The target is the endoribonuclease YbeY from Balneolaceae: MAESEANIELFNQTDQSLPLSPSACHVILSAIMRHENCSFDFVEVVYVDEEEIVRVNREYLERAYVTDIISFRYDEESGEKEGIQGTLFCCAPRISEQAEEFDEPEKKEFQRILIHGLLHLVGYDDQSEEEKQKMRSRENFYLEHIV

The starting design is a 64-residue minibinder: MRKTLLLFARDESELEALIAELKEADPRIRVRRVGKRVFRVYDADGNLVAQIYLIDEKTRFKTR

A model of the two together, with the target as the first chain:
Amino acid sequence: MAESEANIELFNQTDQSLPLSPSACHVILSAIMRHENCSFDFVEVVYVDEEEIVRVNREYLERAYVTDIISFRYDEESGEKEGIQGTLFCCAPRISEQAEEFDEPEKKEFQRILIHGLLHLVGYDDQSEEEKQKMRSRENFYLEHIV
Amino acid sequence: MRKTLLLFARDESELEALIAELKEADPRIRVRRVGKRVFRVYDADGNLVAQIYLIDEKTRFKTR
Repeated sequence: MAESEANIELFNQTDQSLPLSPSACHVILSAIMRHENCSFDFVEVVYVDEEEIVRVNREYLERAYVTDIISFRYDEESGEKEGIQGTLFCCAPRISEQAEEFDEPEKKEFQRILIHGLLHLVGYDDQSEEEKQKMRSRENFYLEHIV
Repeated sequence: MRKTLLLFARDESELEALIAELKEADPRIRVRRVGKRVFRVYDADGNLVAQIYLIDEKTRFKTR
């Protein structure tokens, strides 16, 4: 692959076409590294269907519902922002449904969910209202200025 | 086919057992460690047939 500066790989385990290309994912990752002062050694984005996302959610998070994304950040010991490794499991049909619910272009919703997952790997959270507002603000920044 | 097995192990013992099961089904598979906690399994033709995730207490996970 001629794009050697990006350590992000895309896997589609669904029958659904994805509105994101690997190069689009690389652009987003690179922007996040620059603006969040972080580095990624290894990132996977694995698109799955509802059945698979529920299986992952149940097994590791003891929850049995369809969610749009589950993120795994490996070996985080001190909030280190260098050498981040993680996997994002994204539920493509749920994201498409969310795009319809929000009356947003499908590609934009896929971009937002990818950005959201990457920001979780960096260390952002969204449990409190303050955290949710910050997360949304950063998502909008990348959607409006980078994509 | 777009079907790649997503397999999860909670420790090295489970990881070894999963790999052994895959090799019993096809002795020609190749296992490649691609990240600290991620393994990819290829058949003799180079097709990705499984991804194995070694998930323990050092993994932070979030769901929405």

The site spans a β-sheet of the target and its neighbouring helices. The binder's last strand pairs with the target's backbone around I69, S71 and R73, and its tail ends near the target's H116 and H120. Other binder side chains face the target's aromatic F11, F42, Y60, F72, Y74 and F89, among acidic residues such as E9, E44 and D75. All structures and binding effects here are computed predictions, and none has been measured.

The first variant makes the edits T4I, F8L and Q51K. The binder's F8 rests against the target's V56, Y60 and F89, T4 bonds through its backbone to the target's Q13, and Q51 makes little contact. With these edits, the binder is predicted to bind less tightly. I4 adds contact with the target's Q13 and K51 forms a salt bridge with its E44, but L8 keeps only V56. The lost aromatic packing may outweigh the gains.

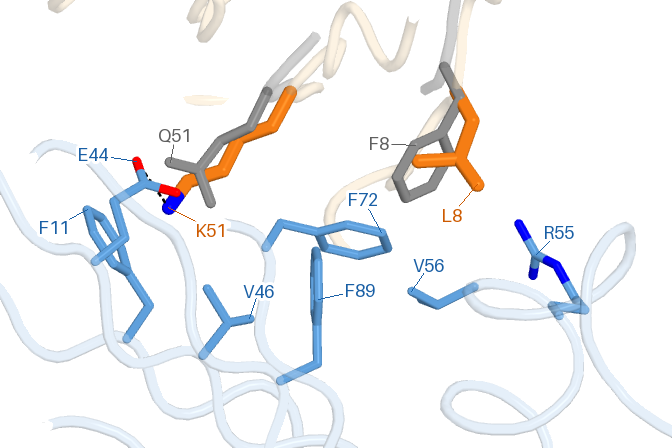
F8L and Q51K near the target's F11, E44, V56 and F89, with old side chains gray, new ones orange and target residues blue. In every panel, a dashed line is a polar contact in that particular model; the description keeps to bonds found in a majority of the models.

The next variant combines R40F, Y53F and R64E. The binder's R40 forms salt bridges with the target's E9 and E44, Y53 hydrogen-bonds to that same E44, and R64 pairs with the target's D68. The modelled complex seems more loosely bound. The phenylalanines keep nonpolar contact but cannot satisfy the target's carboxylates. E64 bonds to the target's H116 and H120, yet brings negative charge close to its D126. Each edit plausibly suits an acidic surface less well.

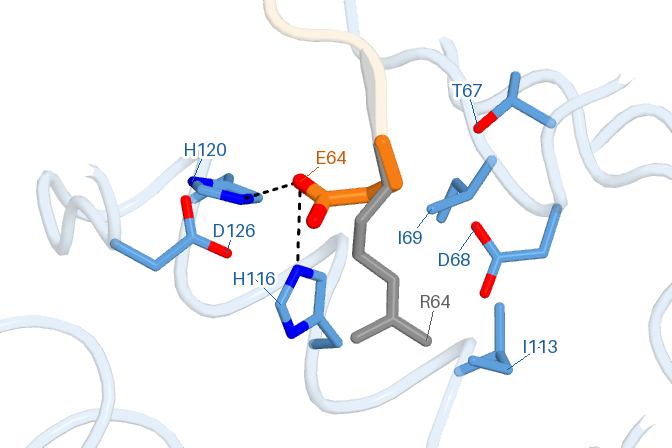
R64E beside the target's D68, H116, H120 and D126.

F8A, R10M and F61M follow. Beside F8, the binder's R10 forms a salt bridge with the target's E59, while F61 lies against the target's Y60, L61 and F72. Here the prediction is that binding is sharply down. M61 keeps those neighbours, but A8 retains only the target's Y60 and M10 finds no steady partner. Loosening the hold on this target helix is a likely cause.

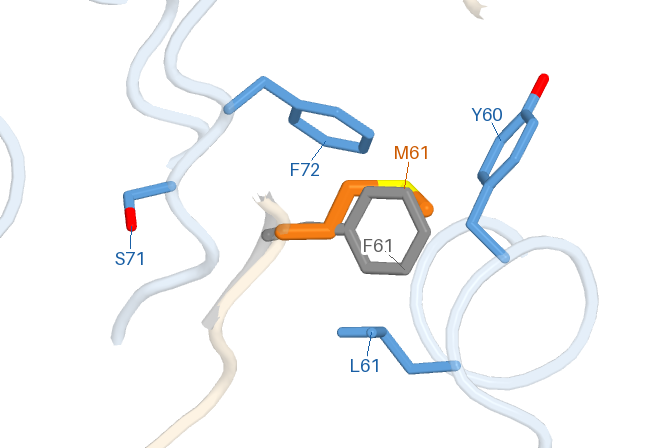
F61M beside the target's Y60, L61 and F72.

R10F, V38L and F61L revisit positions 10 and 61 and enlarge the binder's V38, which touches the target's F42 and Y74. This variant's predicted binding is weaker than that of the running best, still the starting design. L38 keeps its partners, L61 adds the target's I70, and F10 trades the bonds to E59 for contact with Y60. Elsewhere, the binder's R37 loses its salt bridge to the target's D75. The added nonpolar contact apparently fails to repay the polar losses.

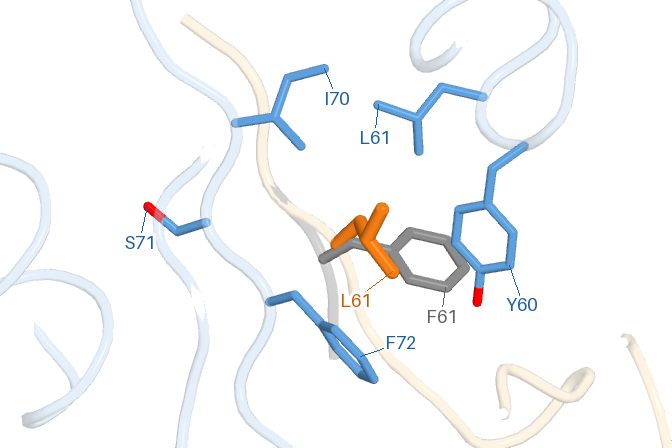
F61L among the target's Y60, L61, I70 and F72.

F8I comes with K36Y and K58V. The binder's K36 lies along the target's D75 and Q85, and K58 makes backbone hydrogen bonds with its D75 and E76. With these edits, the binder is expected to bind much less tightly. I8 touches only the target's Y60, Y36 lies against E76 and Q85, and V58 loses the backbone pairing. Poorer packing at position 8 and less positive charge beside an acidic loop could both contribute.

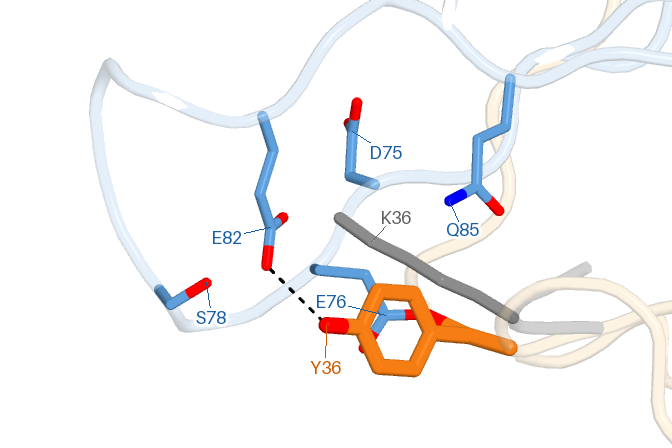
K36Y near the target's D75, E76 and Q85.

Q51E, F61R and R64K alter the binder's lightly engaged Q51, the F61 ring beside the target's Y60, and the arginine paired with the target's D68. The predicted complex seems far more loosely bound. The binder shifts its pose. E51 bonds to the target's Q13, but K64 loses the D68 salt bridge, and R61 puts a charge in a hydrophobic patch close to the target's R63. Repulsion there may be part of the cost.

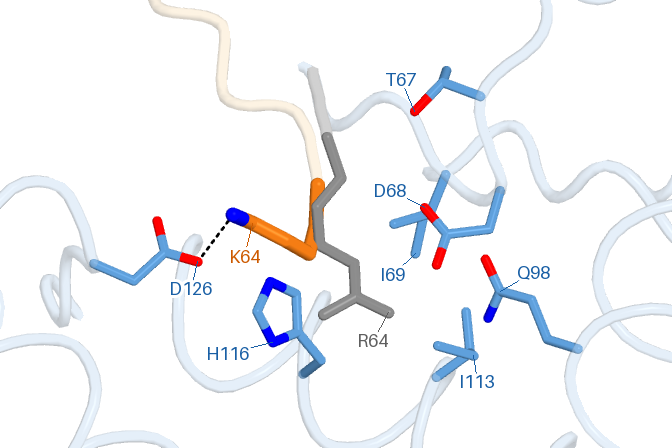
R64K near the target's T67, D68, I69 and H116.

R10H, K36R and F61A replace the binder's partner for the target's E59, the lysine along its D75 and Q85, and again the F61 ring. The computed verdict is that binding is up, and all three edits carry forward into a new running best. H10 settles against the target's Y60, and the small A61 still touches its L61 and F72. R36 hydrogen-bonds to the target's backbone at Y74 and G83 and lies along Y74, E76 and Q85. A guanidinium group can bridge carbonyls more readily than a lysine amine, making R36 an attractive explanation, although no edit is tested alone.

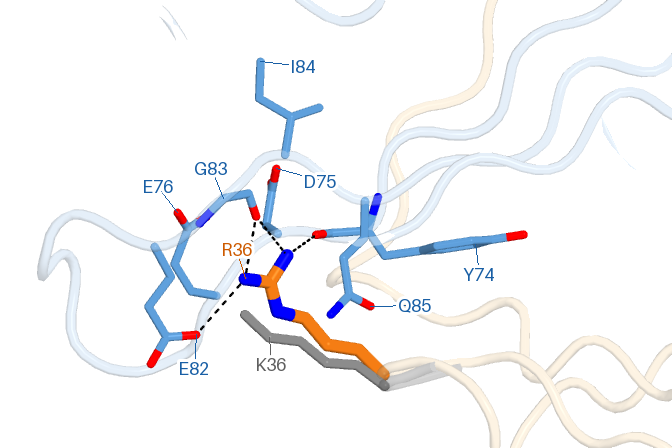
K36R beside the target's Y74, E76, G83 and Q85.

R36N, Y53H and A61F change that arginine, the binder's tyrosine bonded to the target's E44, and the alanine beside its L61 and F72. Predicted binding for this variant is weaker than that of the running best. H53 preserves the tyrosine's contacts, and F61 regains the target's Y60. N36 bonds to the target's D75 but no longer to the backbone of Y74 and G83, which suggests that arginine's reach matters.

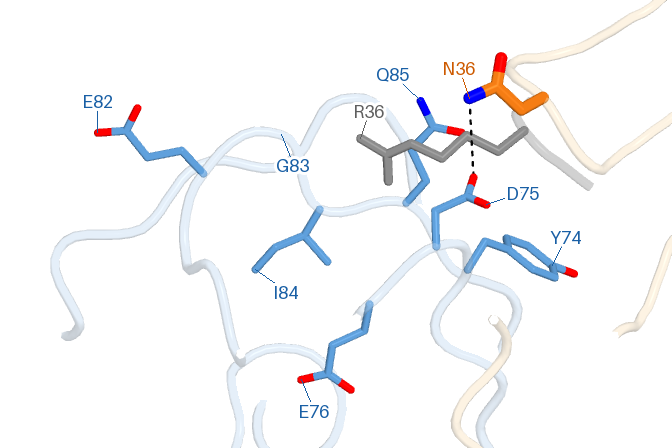
R36N near the target's Y74, D75, G83 and Q85.

Next come A9W, R40H and R64Q. The binder's A9 only grazes the target's Y60, while R40 and R64 still pair with target carboxylates. With these edits, the binder appears in the model to bind less tightly. W9 gains nothing from its bulk. H40 hydrogen-bonds to the target's E44 but abandons E9, and Q64 exchanges the D68 salt bridge for bonds to H116 and H120. The lost charge pairing, perhaps especially at position 40, may explain the decline.

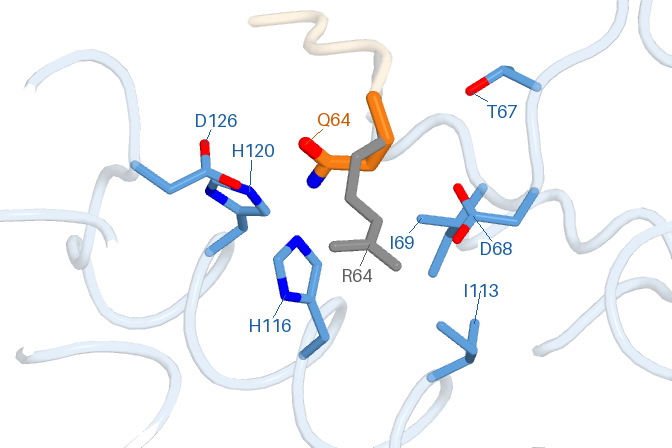
R64Q beside the target's D68, H116 and H120.

R37W joins R40P and Y53F. The binder's R37 now touches the target's Y74 and pairs with its E77, while R40 and Y53 share the target's E44. The modelled complex seems much more loosely bound. W37 spreads over the target's F42, Y74 and Q85, but the binder's R36 loses its hold on Y74. Neither P40 nor F53 can donate a hydrogen bond to the target's E44, and proline may also distort the binder's strand.

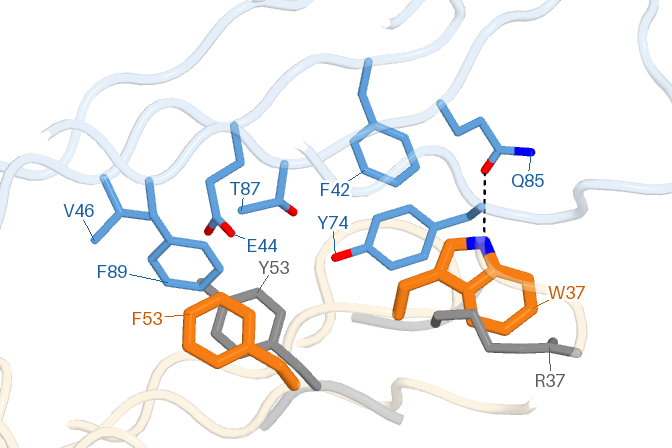
Y53F and R37W with the target's F42, E44, Y74, Q85 and F89.

F8I returns with Q51N and I55L. The binder's F8 still meets the target's V56, Y60 and F89, I55 touches its Y60 and F72, and Q51 remains marginal. The call from the prediction is that binding is far down. L55 keeps the same partners and N51 does little, whereas I8 touches the target's V56 and E59 but neither aromatic ring. A short, branched side chain probably fills the space of F8 poorly.

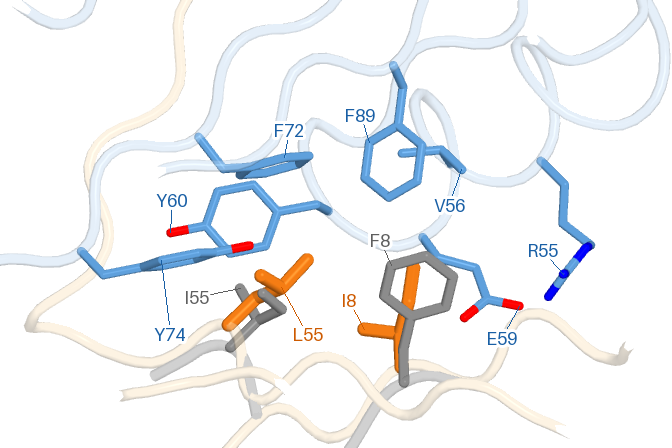
F8I and I55L near the target's V56, E59, Y60, F72 and F89.

R40S, K62Y and T63I remove the binder's arginine at the target's E9 and E44, a lysine paired with its D125, and a threonine bonded to its N57. This variant is computed to bind more weakly than the running best. S40 has no lasting contact. Y62 lies against the target's S71 and H120, and I63 against its L61 and T67. Backbone pairing with S71 survives, so the lost polar side-chain bonds are the likelier cause.

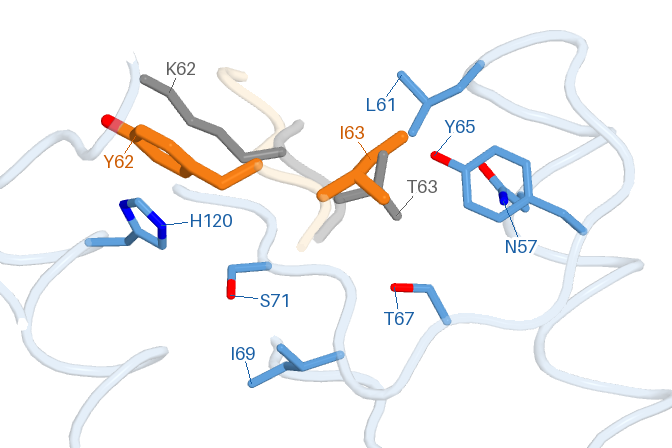
T63I and K62Y near the target's N57, L61, S71 and H120.

I55L is now combined with K58Y and R64N. The binder's I55 touches the target's Y60 and F72, K58 pairs with its E77, and R64 with its D68. With these edits, the binder is predicted to bind more tightly, and all three pass into the new running best. L55 keeps its neighbours, and Y58 lies against the target's E77 while preserving the backbone bond to D75. N64 hydrogen-bonds to the target's D68 and H116, and the binder's H10 turns from the target's Y60 to E59. A short amide may fit the tail's niche better than the longer side chains tried there, though the credit cannot be divided.

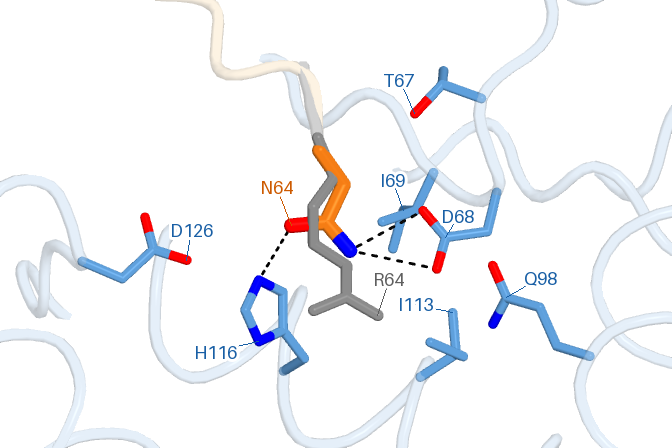
R64N beside the target's T67, D68, I69 and H116.

R36N, Y58N and R60T all face the target's stretch from R73 to E77. There the binder's R36 now forms a salt bridge with E76, Y58 touches E77, and R60 pairs with D75. The computed complex seems more loosely bound. N58 and T60 retain only backbone bonds, and N36 bonds to the target's E76 but loses Y74 and G83. Short, neutral side chains seem to engage too little of this acidic loop.

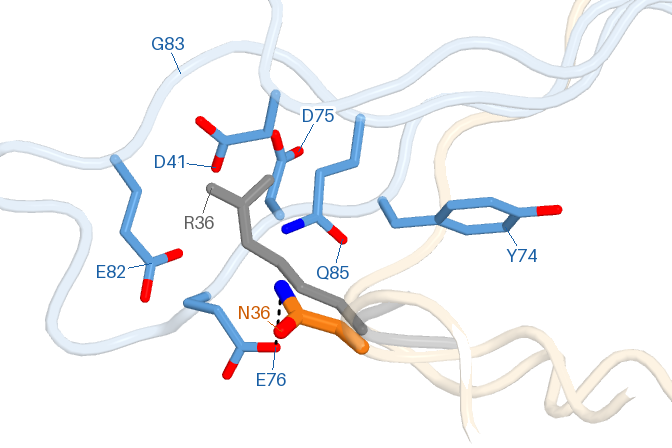
R36N near the target's Y74, E76, G83 and Q85.

In F8L, H10E and L48V, the binder's F8 starts against the target's V56, E59 and F89, H10 bonds to that E59, and L48 touches the target's F11. The predicted result is that binding is down. L8 loses the target's F89, E10 scarcely meets the like-charged E59, and V48 falls short of F11. Each edit removes a contact, so any could contribute.

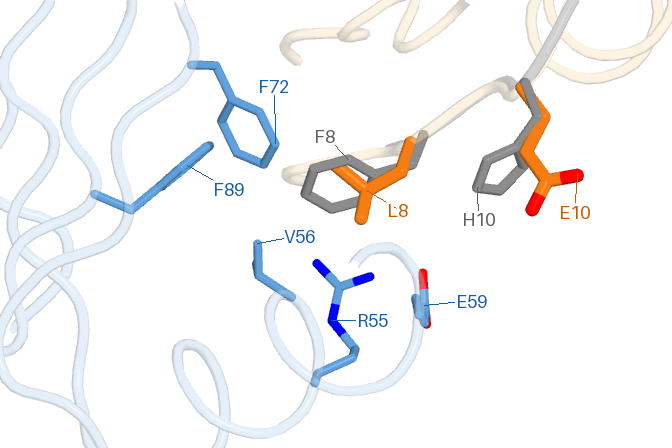
F8L and H10E near the target's V56, E59 and F89.

K3W, Q51E and R60N change the binder's K3, which only brushes the target's Q13, Q51, which now bonds to Q13, and R60, paired with the target's D75. Predicted binding for this variant is far weaker than that of the running best. W3 finds no partner, E51 keeps the Q13 bond, and N60 loses the salt bridge. The pose shifts, as it did in the earlier variant with Q51E, hinting that added negative charge is unwelcome. The local contacts alone do not explain so large a drop.

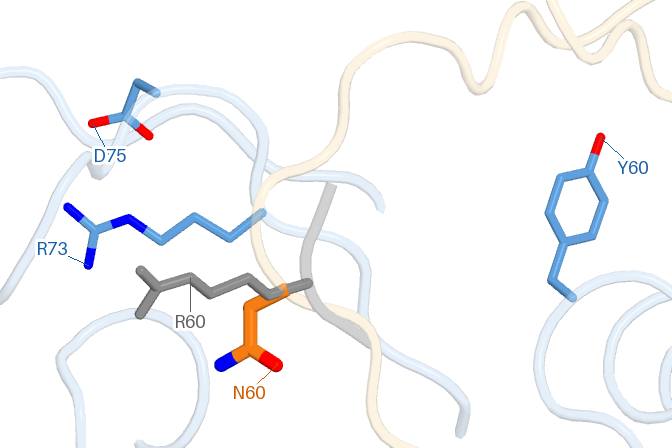
R60N near the target's Y60, R73 and D75.

The best design overall carries R10H, K36R, I55L, K58Y, F61A and R64N. It is predicted to bind far better than the start, with a confidently modelled interface: MRKTLLLFAHDESELEALIAELKEADPRIRVRRVGRRVFRVYDADGNLVAQIYLLDEYTRAKTN

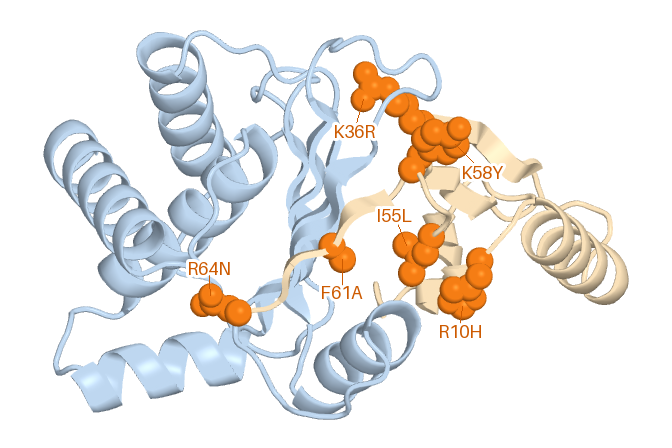
The final complex, with the target pale blue, the binder pale orange and side chains that differ from the start as orange spheres.

For this target, the predictions favor a binder whose last strand keeps its backbone paired with the target's I69, S71 and R73, with a short amide at position 64 to meet the target's D68 and H116. They favor phenylalanine at binder position 8, against the target's V56 and F89, and aliphatic side chains at 48 and 55, against its F11, Y60 and F72. Alanine suffices at 61. Around the target's acidic residues, they favor binder side chains that donate hydrogen bonds or carry positive charge: histidine at 10 for E59, arginine at 36 for the Y74 and G83 backbone and E76, arginine at 40 and tyrosine at 53 for E44, arginine at 60 for D75, and lysine at 62 for D125. Tyrosine at 58 can cover the target's E77. Because edits always come in groups, each preference is an inference. The predictions argue against shrinking F8, stripping the target's carboxylates of polar partners, adding acidic side chains, placing a charge at 61, and adding bulk where it finds nothing to touch.